# Designing an antibody against UPF0437 protein asl1434

The target is UPF0437 protein asl1434 from Nostoc sp.: MQVEETSIEEIQTKIKRLNSKAGQMKMDLHDLAEGLPTDYTQLMDVAAATYEIYRQLDELKQELKKLENAK

The starting antibody Fv, with its heavy chain (HC) and light chain (LC) each numbered sequentially: VH: EVQLVESGAEVKKPGSSVKVSCKASGDTSDINILSWVRQAPGQGLEWMGGIITFIGKANYAQKFQGRVTITADESTSTAYMELSSLRSEDTAVYYCARVRRAPRRRRRLRYIMDVWGQGTTVTVSS VL: QSALTQPASVSGSLGQSVTISCTGSSSDVRLISYISWYQQHPGKAPNLMIYDTDRASGVSNRFSGSKSGNTASLTISGLQAEDEADYYCSSFLSIRRFVFGGGTKLTVL

Folding the sequences together gives this model.
């Protein structure tokens, strides 16, 4: 129980941090798009980083749901 | 304010590996991207690679591809650079640096290295 | 072999001005569109001085950055003994990729 509650809290903390970082990354992607064609050479890198953070968020949310359902 | 503190000096034999740590202290909420830069004696600065700490995604200069591994441990606010197959020309001071978006020209993506570690001397000798 | 070329050394007298250049080695002018300048005293880590044409926090207004064509320039006016250091220009290629110029040793006479 204590170990399971600690795991849930750890995942919730990671989700909160990643949501904050995702917001920052989304703004970088938005600003890049607003400035196109300037800096178009950064598109693939910025988009890949934005994709990866949301992929990790989705994975963490699925993991959290599994742990909460096992309660 | 943020400080970056690197691990102590190392003396290594050719063919071995070294792992340098970079621990962030202070307001670490602004530590998103770290770079590793080295400087051989009497030489210039050379960018080695960097990492987006919160997703664990690293990128390396072509010169070091295959020999360098950069990782981050968010739970300890510590990043690591490991260089393998050491040679005498790898003798250098190794710096970590915080990369952040420059505060001016909000709609432009420009990045700077604004906080630096004190450097870790690695000596490779027989 | 650096994409950014700097003179190996420059010198100036106390109280005078000196300019350090940083020139793109390719026709890609985007390398020069945003240049940062770092100062490094012997045995110390580099220190950010200029990003594009703006001074970093705490940097004296004696330091200024400019650019024209394929060349960025760092100008130091009112030279003082403590300005004697190595100076590096840098550009980024992406959010995780950087390049440095070869560095310039400034000697204050």
């Amino acid at each position: 129980m204590q170990v399971e509650e600690t795991s849930i809290e750890e995942i919730q903390t990671k989700i909160k941090r990643l949501n904050s970082k995702a917001g920052q990354m989304k703004m970088d992607l938005h600003d890049l798009a607003e400035g196109l064609p300037t800096d178009y050479t950064q598109l693939m890198d910025v988009a890949a980083a934005t994709y990866e953070i949301y992929r990790q968020l989705d994975e963490l949310k699925q993991e959290l749901k599994k742990l909460e359902n096992a309660k | 304010e943020v400080q970056l503190v690197e691990s102590g000096a190392e003396v290594k034999k050719p063919g071995s590996s070294v792992k340098v740590s970079c621990k962030a202290s202070g307001d670490t909420s602004d530590i998103n991207i770290l770079s590793w830069v080295r400087q051989a004696p009497g030489q210039g600065l050379e960018w080695m690679g960097g990492i987006i700490t919160f997703i664990g995604k690293a990128n390396y200069a072509q010169k070091f591809q295959g020999r360098v591994t950069i990782t981050a441990d968010e739970s300890t606010s510590t990043a690591y650079m490991e260089l393998s197959s050491l040679r005498s020309e790898d003798t250098a001071v190794y710096y970590c640096a915080r990369v952040r978006r420059a505060p001016r020209r909000r709609r432009r993506l420009r990045y700077i290295m604004d906080v630096w570690g004190q450097g870790t001397t690695v000596t490779v000798s027989s | 072999q650096s994409a950014l070329t700097q003179p190996a050394s420059v010198s100036g007298s106390l109280g005078q001005s000196v300019t350090i250049s940083c020139t793109g080695s390719s026709s890609d002018v985007r390398l020069i569109s945003y240049i940062s300048w770092y100062q490094q005293h012997p045995g110390k880590a580099p220190n950010l001085m200029i990003y594009d044409t703006d001074r970093a926090s705490g940097v004296s207004n004696r330091f200024s950055g400019s650019k024209s064509g394929n060349t960025a320039s760092l100008t130091i006016s009112g030279l003082q003994a403590e300005d004697e250091a190595d100076y590096y220009c840098s550009s980024f290629l992406s959010i995780r990729r950087f390049v440095f110029g070869g560095g310039t040793k400034l000697t204050v006479l």

Every structure and outcome here comes from computed predictions, not from measurements.

## The HC CDR3 loop and target D39

The first design, HC R110N, is predicted to be harmless. The arginine forms a salt bridge with target D39, whereas the shorter, neutral asparagine finds no lasting partner. Elsewhere, HC CDR1 gains hydrogen bonds to target R17 and Q24, while HC I55 loses its contacts with target I53 and Q56. The salt bridge seems dispensable, perhaps because other contacts adjust. The starting antibody remains the reference, meaning the best design so far and the one that receives the next mutations.

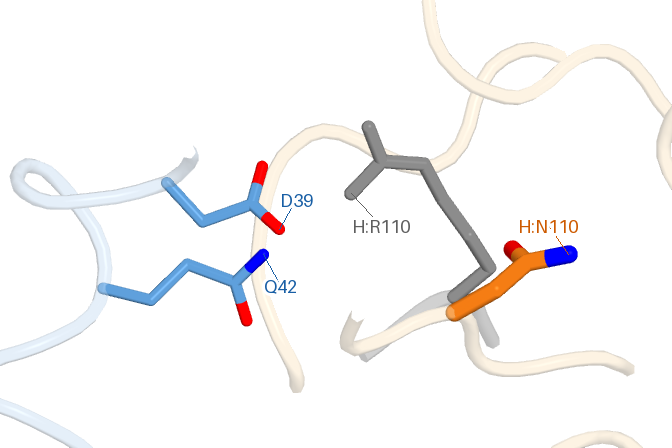
HC R110N near target D39 and Q42, with the old side chain in gray, the new one in orange and target residues in blue. In every panel, a dashed line is a polar contact in that particular model; the text goes by what most predictions agree on, which may be fewer bonds.

## LC CDR3 and HC CDR2 along the target helix

With LC R30G/I95P, predicted affinity decreases, and neither mutation is kept. LC R30, in CDR1, only grazes target Y40 and T41, and glycine gives up that touch. In CDR3, proline rests against target D45 just as isoleucine does, but HC N32 loses its hydrogen bond to target Q24 amid other heavy chain shifts. Proline restricts the backbone and has no amide hydrogen, so it may change how the loop seats the antibody.

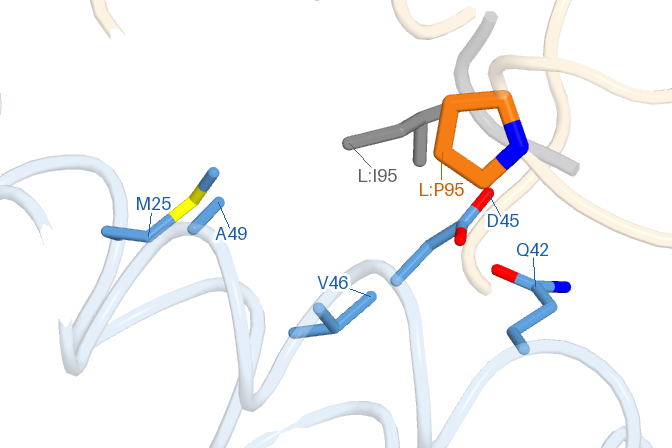
LC I95P with target M25, Q42, D45, V46 and A49.

LC S94N/I95Y ranks about level with the reference. Both original residues lie against target D45, but the mutated antibody adopts a different pose. The tyrosine now meets target D28, L32, D39 and Q42, while the asparagine only brushes target D31, G35, T38 and D39. A bulky ring may be easier to accommodate in this arrangement, but it brings no predicted advantage, and the reference stands.

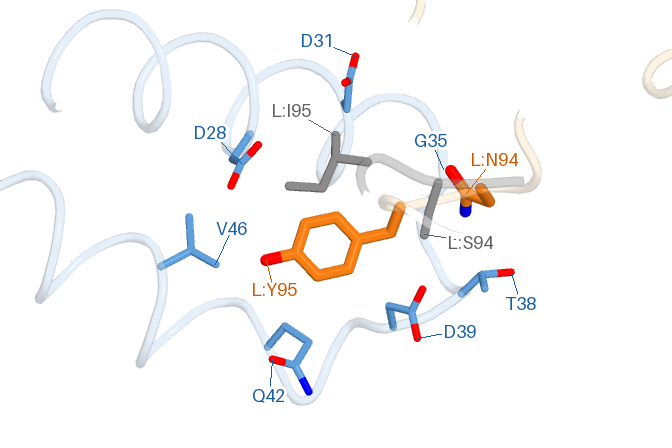
LC S94N/I95Y, with the old binder overlaid on the new pose, beside target D28, D31, G35, T38, D39, Q42 and V46.

HC I55F leaves predicted affinity essentially unchanged. This CDR2 isoleucine nestles against target A49, E52, I53 and Q56, with a backbone hydrogen bond to that glutamine. Phenylalanine lies against target A48 and E52 instead, and neighboring HC F54 picks up target A49. The patch appears to accept either a branched or an aromatic hydrophobic group. Isoleucine stays.

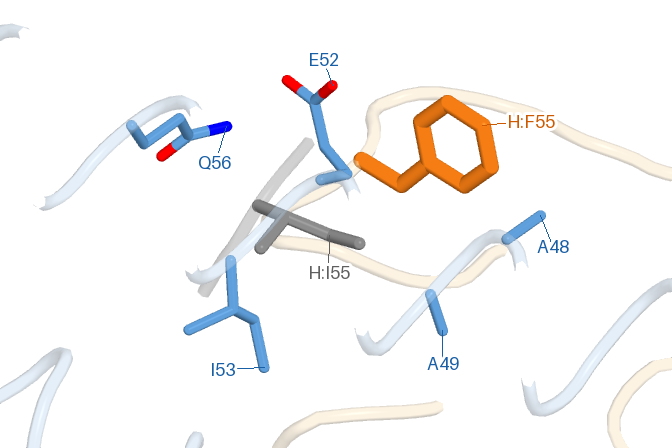
HC I55F with target A48, A49, E52, I53 and Q56.

Next, LC R30G/I95L is predicted to be harmless. Glycine again drops the faint contact made by LC R30. Leucine packs against target D45 and V46 and adds a backbone hydrogen bond to the aspartate, although LC S94 loses its packing there. The pair is not adopted, but it is informative: it differs from LC R30G/I95P only at LC position 95, which points to proline as the liability in that design.

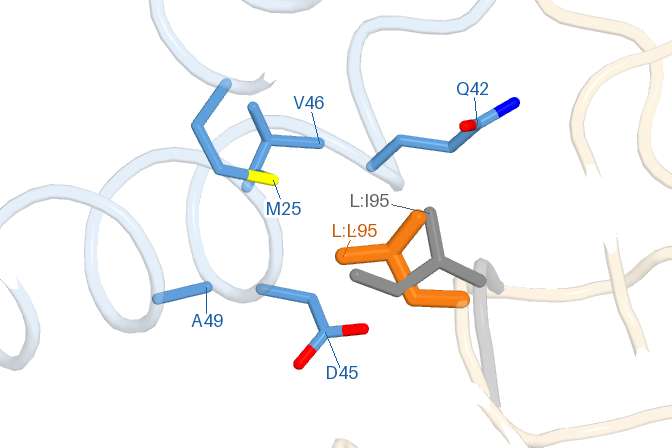
LC I95L with target M25, Q42, D45, V46 and A49.

## Around target K21 and D45

HC N32Y with LC F92Y ranks neither better nor worse. The CDR1 asparagine hydrogen bonds to target K21 and Q24. Its replacement lies across target K21, Q24 and M25 and reaches target D28 with a hydrogen bond, apparently an even trade. At LC position 92, either aromatic ring sits against target Q42, and the added hydroxyl finds no new target partner. The reference is unchanged.

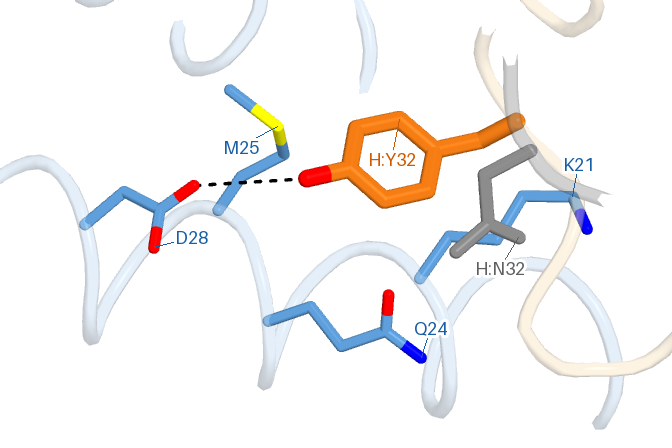
HC N32Y with target K21, Q24, M25 and D28.

The design combining HC N32D and LC R30G is expected to be a stronger binder, and it becomes the reference. Aspartate keeps the packing against target K21 and replaces the neutral hydrogen bonds with a salt bridge to that lysine. Framework residue HC E74 also gains a salt bridge to target K14, while LC I95 loses its packing on target D45 and LC G30 makes no stable contact.

Adding a complementary charge without adding bulk is a plausible explanation, especially as the earlier designs containing LC R30G show no gain. Still, neither mutation is tested alone, so the credit belongs to the pair.

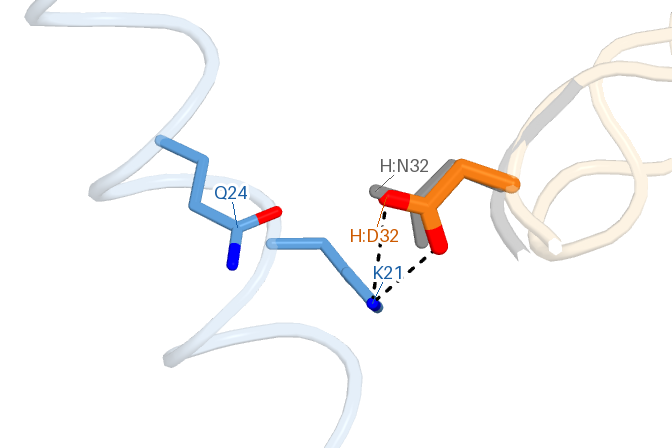
HC N32D with target K21 and Q24.

With LC R96F, predicted affinity increases, making this the new reference. The CDR3 arginine forms a salt bridge with target D45 in the starting antibody, but hardly reaches it by this stage. Phenylalanine has no persistent target contact, so its own interactions do not explain the gain. The effect may be indirect: LC I95 returns to target D45 and HC K57 settles against target A48, although the heavy chain gives up its contacts with target K14.

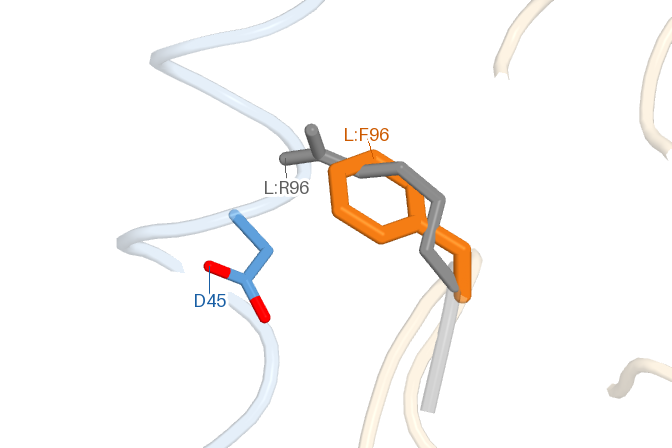
LC R96F with target D45.

For HC D32E with LC L31M, predicted affinity holds steady. Glutamate preserves both the packing and the salt bridge with target K21, suggesting that either length of acidic side chain can serve. At LC position 31, in CDR1, neither leucine nor methionine engages the target consistently. Both mutations are left behind.

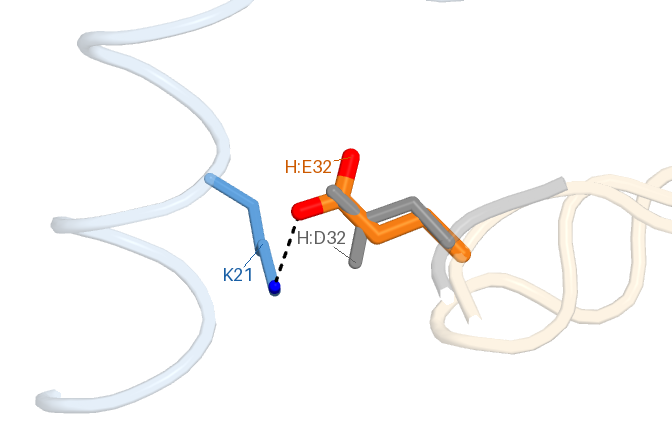
HC D32E with target K21.

## The acidic stretch from target D28 to D45

HC R101N with LC S94T ranks worse and is discarded. In HC CDR3, a salt bridge to target D28 gives way to a hydrogen bond from the neutral asparagine. In LC CDR3, threonine retains serine's hydrogen bond and packing with target D45. HC K57 also loses contact with target A48. Removing a positive charge beside an acidic surface is the likelier cause, though a cost from threonine's extra methyl group cannot be excluded.

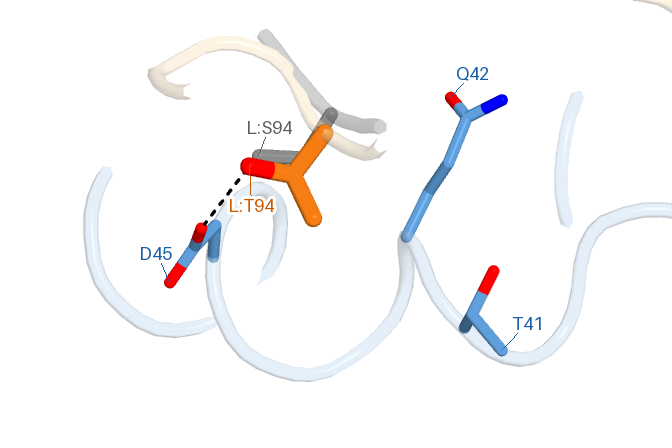
LC S94T with target T41, Q42 and D45.

LC S33G is predicted to be harmless. Neither serine nor glycine at this CDR1 position holds on to the target. Farther away, HC F54 and I55 gain packing on target L18 and A49 respectively, while HC L109 loses its backbone hydrogen bond to target Q42. The serine side chain appears to contribute little, but removing it offers no benefit, so it remains.

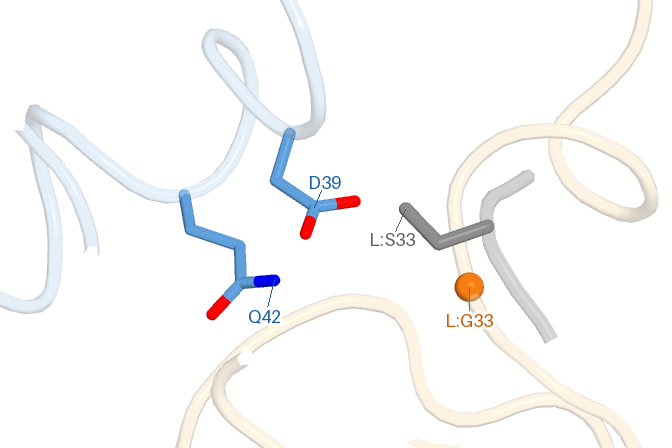
LC S33G with target D39 and Q42.

HC R104E/L109R is expected to bind about as strongly as the reference. HC R104 forms salt bridges with target D28 and D31, and glutamate trades these for a negative charge close to target D31. Meanwhile, HC L109, which leans on target D28, becomes an arginine that forms a salt bridge there, packs along target D28, D31 and L32, and hydrogen bonds to target Q42. The new positive charge in CDR3 may offset the reversed one, but the separate effects are unknown. The pair is not carried forward.

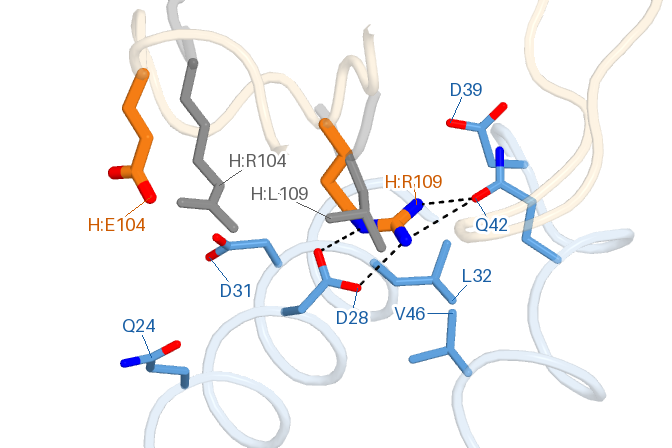
HC R104E/L109R with target Q24, D28, D31, L32, D39, Q42 and V46.

## Heavy chain loops at the interface edge

HC K57Y ranks about the same as the reference. The CDR2 lysine touches target A48, and tyrosine extends that packing to target A49 and E52. HC N59 and LC F96 also gain contacts with target D45. A broader footprint does not necessarily raise predicted affinity, and the contacts do not reveal why it makes no difference here. Lysine is retained.

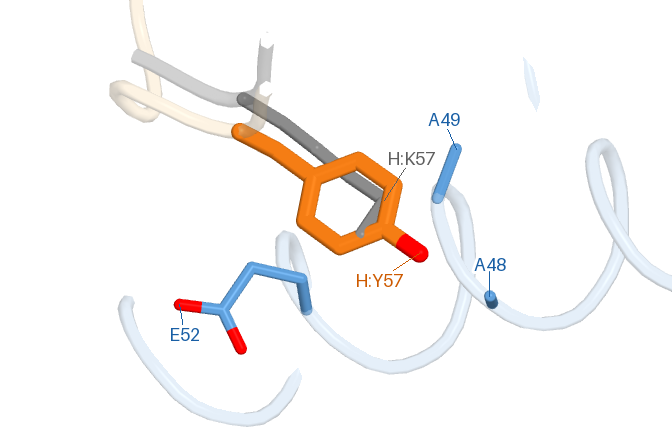
HC K57Y with target A48, A49 and E52.

With HC S29F/R100T, predicted affinity is slightly higher, and both mutations enter the reference. HC S29, in CDR1, only skims target K21, and phenylalanine makes no lasting contact. At HC position 100, in CDR3, neither arginine nor threonine has a steady target partner. An effect on loop shape is possible, but the contacts neither explain this small gain nor assign it to one mutation.

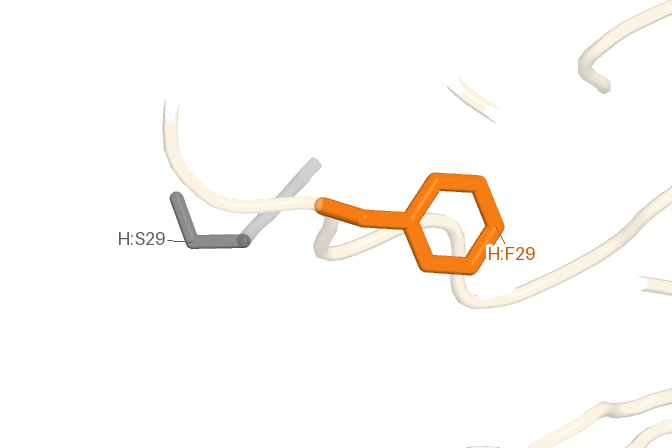
HC S29F, with the old binder overlaid on the new pose and no target residue near enough to draw.

## The whole interface

The best design carries HC S29F/N32D/R100T and LC R30G/R96F. It ranks far better than the starting antibody, and its interface is predicted with confidence.

Its sequence is: VH: EVQLVESGAEVKKPGSSVKVSCKASGDTFDIDILSWVRQAPGQGLEWMGGIITFIGKANYAQKFQGRVTITADESTSTAYMELSSLRSEDTAVYYCARVTRAPRRRRRLRYIMDVWGQGTTVTVSS VL: QSALTQPASVSGSLGQSVTISCTGSSSDVGLISYISWYQQHPGKAPNLMIYDTDRASGVSNRFSGSKSGNTASLTISGLQAEDEADYYCSSFLSIFRFVFGGGTKLTVL

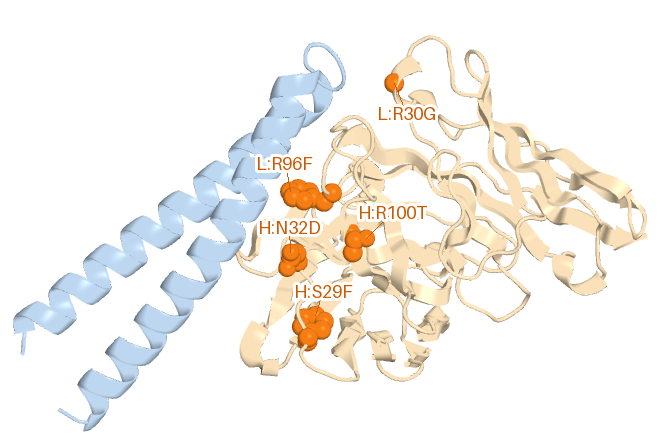
The final complex, with the target in pale blue, the binder in pale orange and side chains that differ from the start as orange spheres.

The predictions favor a binder that matches the target's charges patch by patch. On the basic side, HC D32 pairs with target K21, where glutamate also appears to fit, and HC E74 pairs with target R17. The acidic side takes arginines: HC R101 meets target D28 and D31, HC R104 meets target D31, and LC R97 meets target D45. HC R110 pairs with target D39, though asparagine does about as well. Hydroxyl-bearing residues add hydrogen bonds, HC Y111 to target D28 and LC S94 to target D45.

Hydrophobic side chains supply much of the modelled packing. HC F54 covers target L18, K21 and I53, and HC I55 covers target A49, E52, I53 and Q56. HC L109 lies against target D28 and L32, LC F92 against target Q42, and LC I95 against target M25 and D45. At LC position 96, the predictions prefer phenylalanine to arginine even without a direct contact, whereas new aromatic rings at HC positions 55 and 57 are merely tolerated.

The predictions argue against proline at LC position 95 and, less certainly, against removing the positive charge that HC R101 presents to target D28.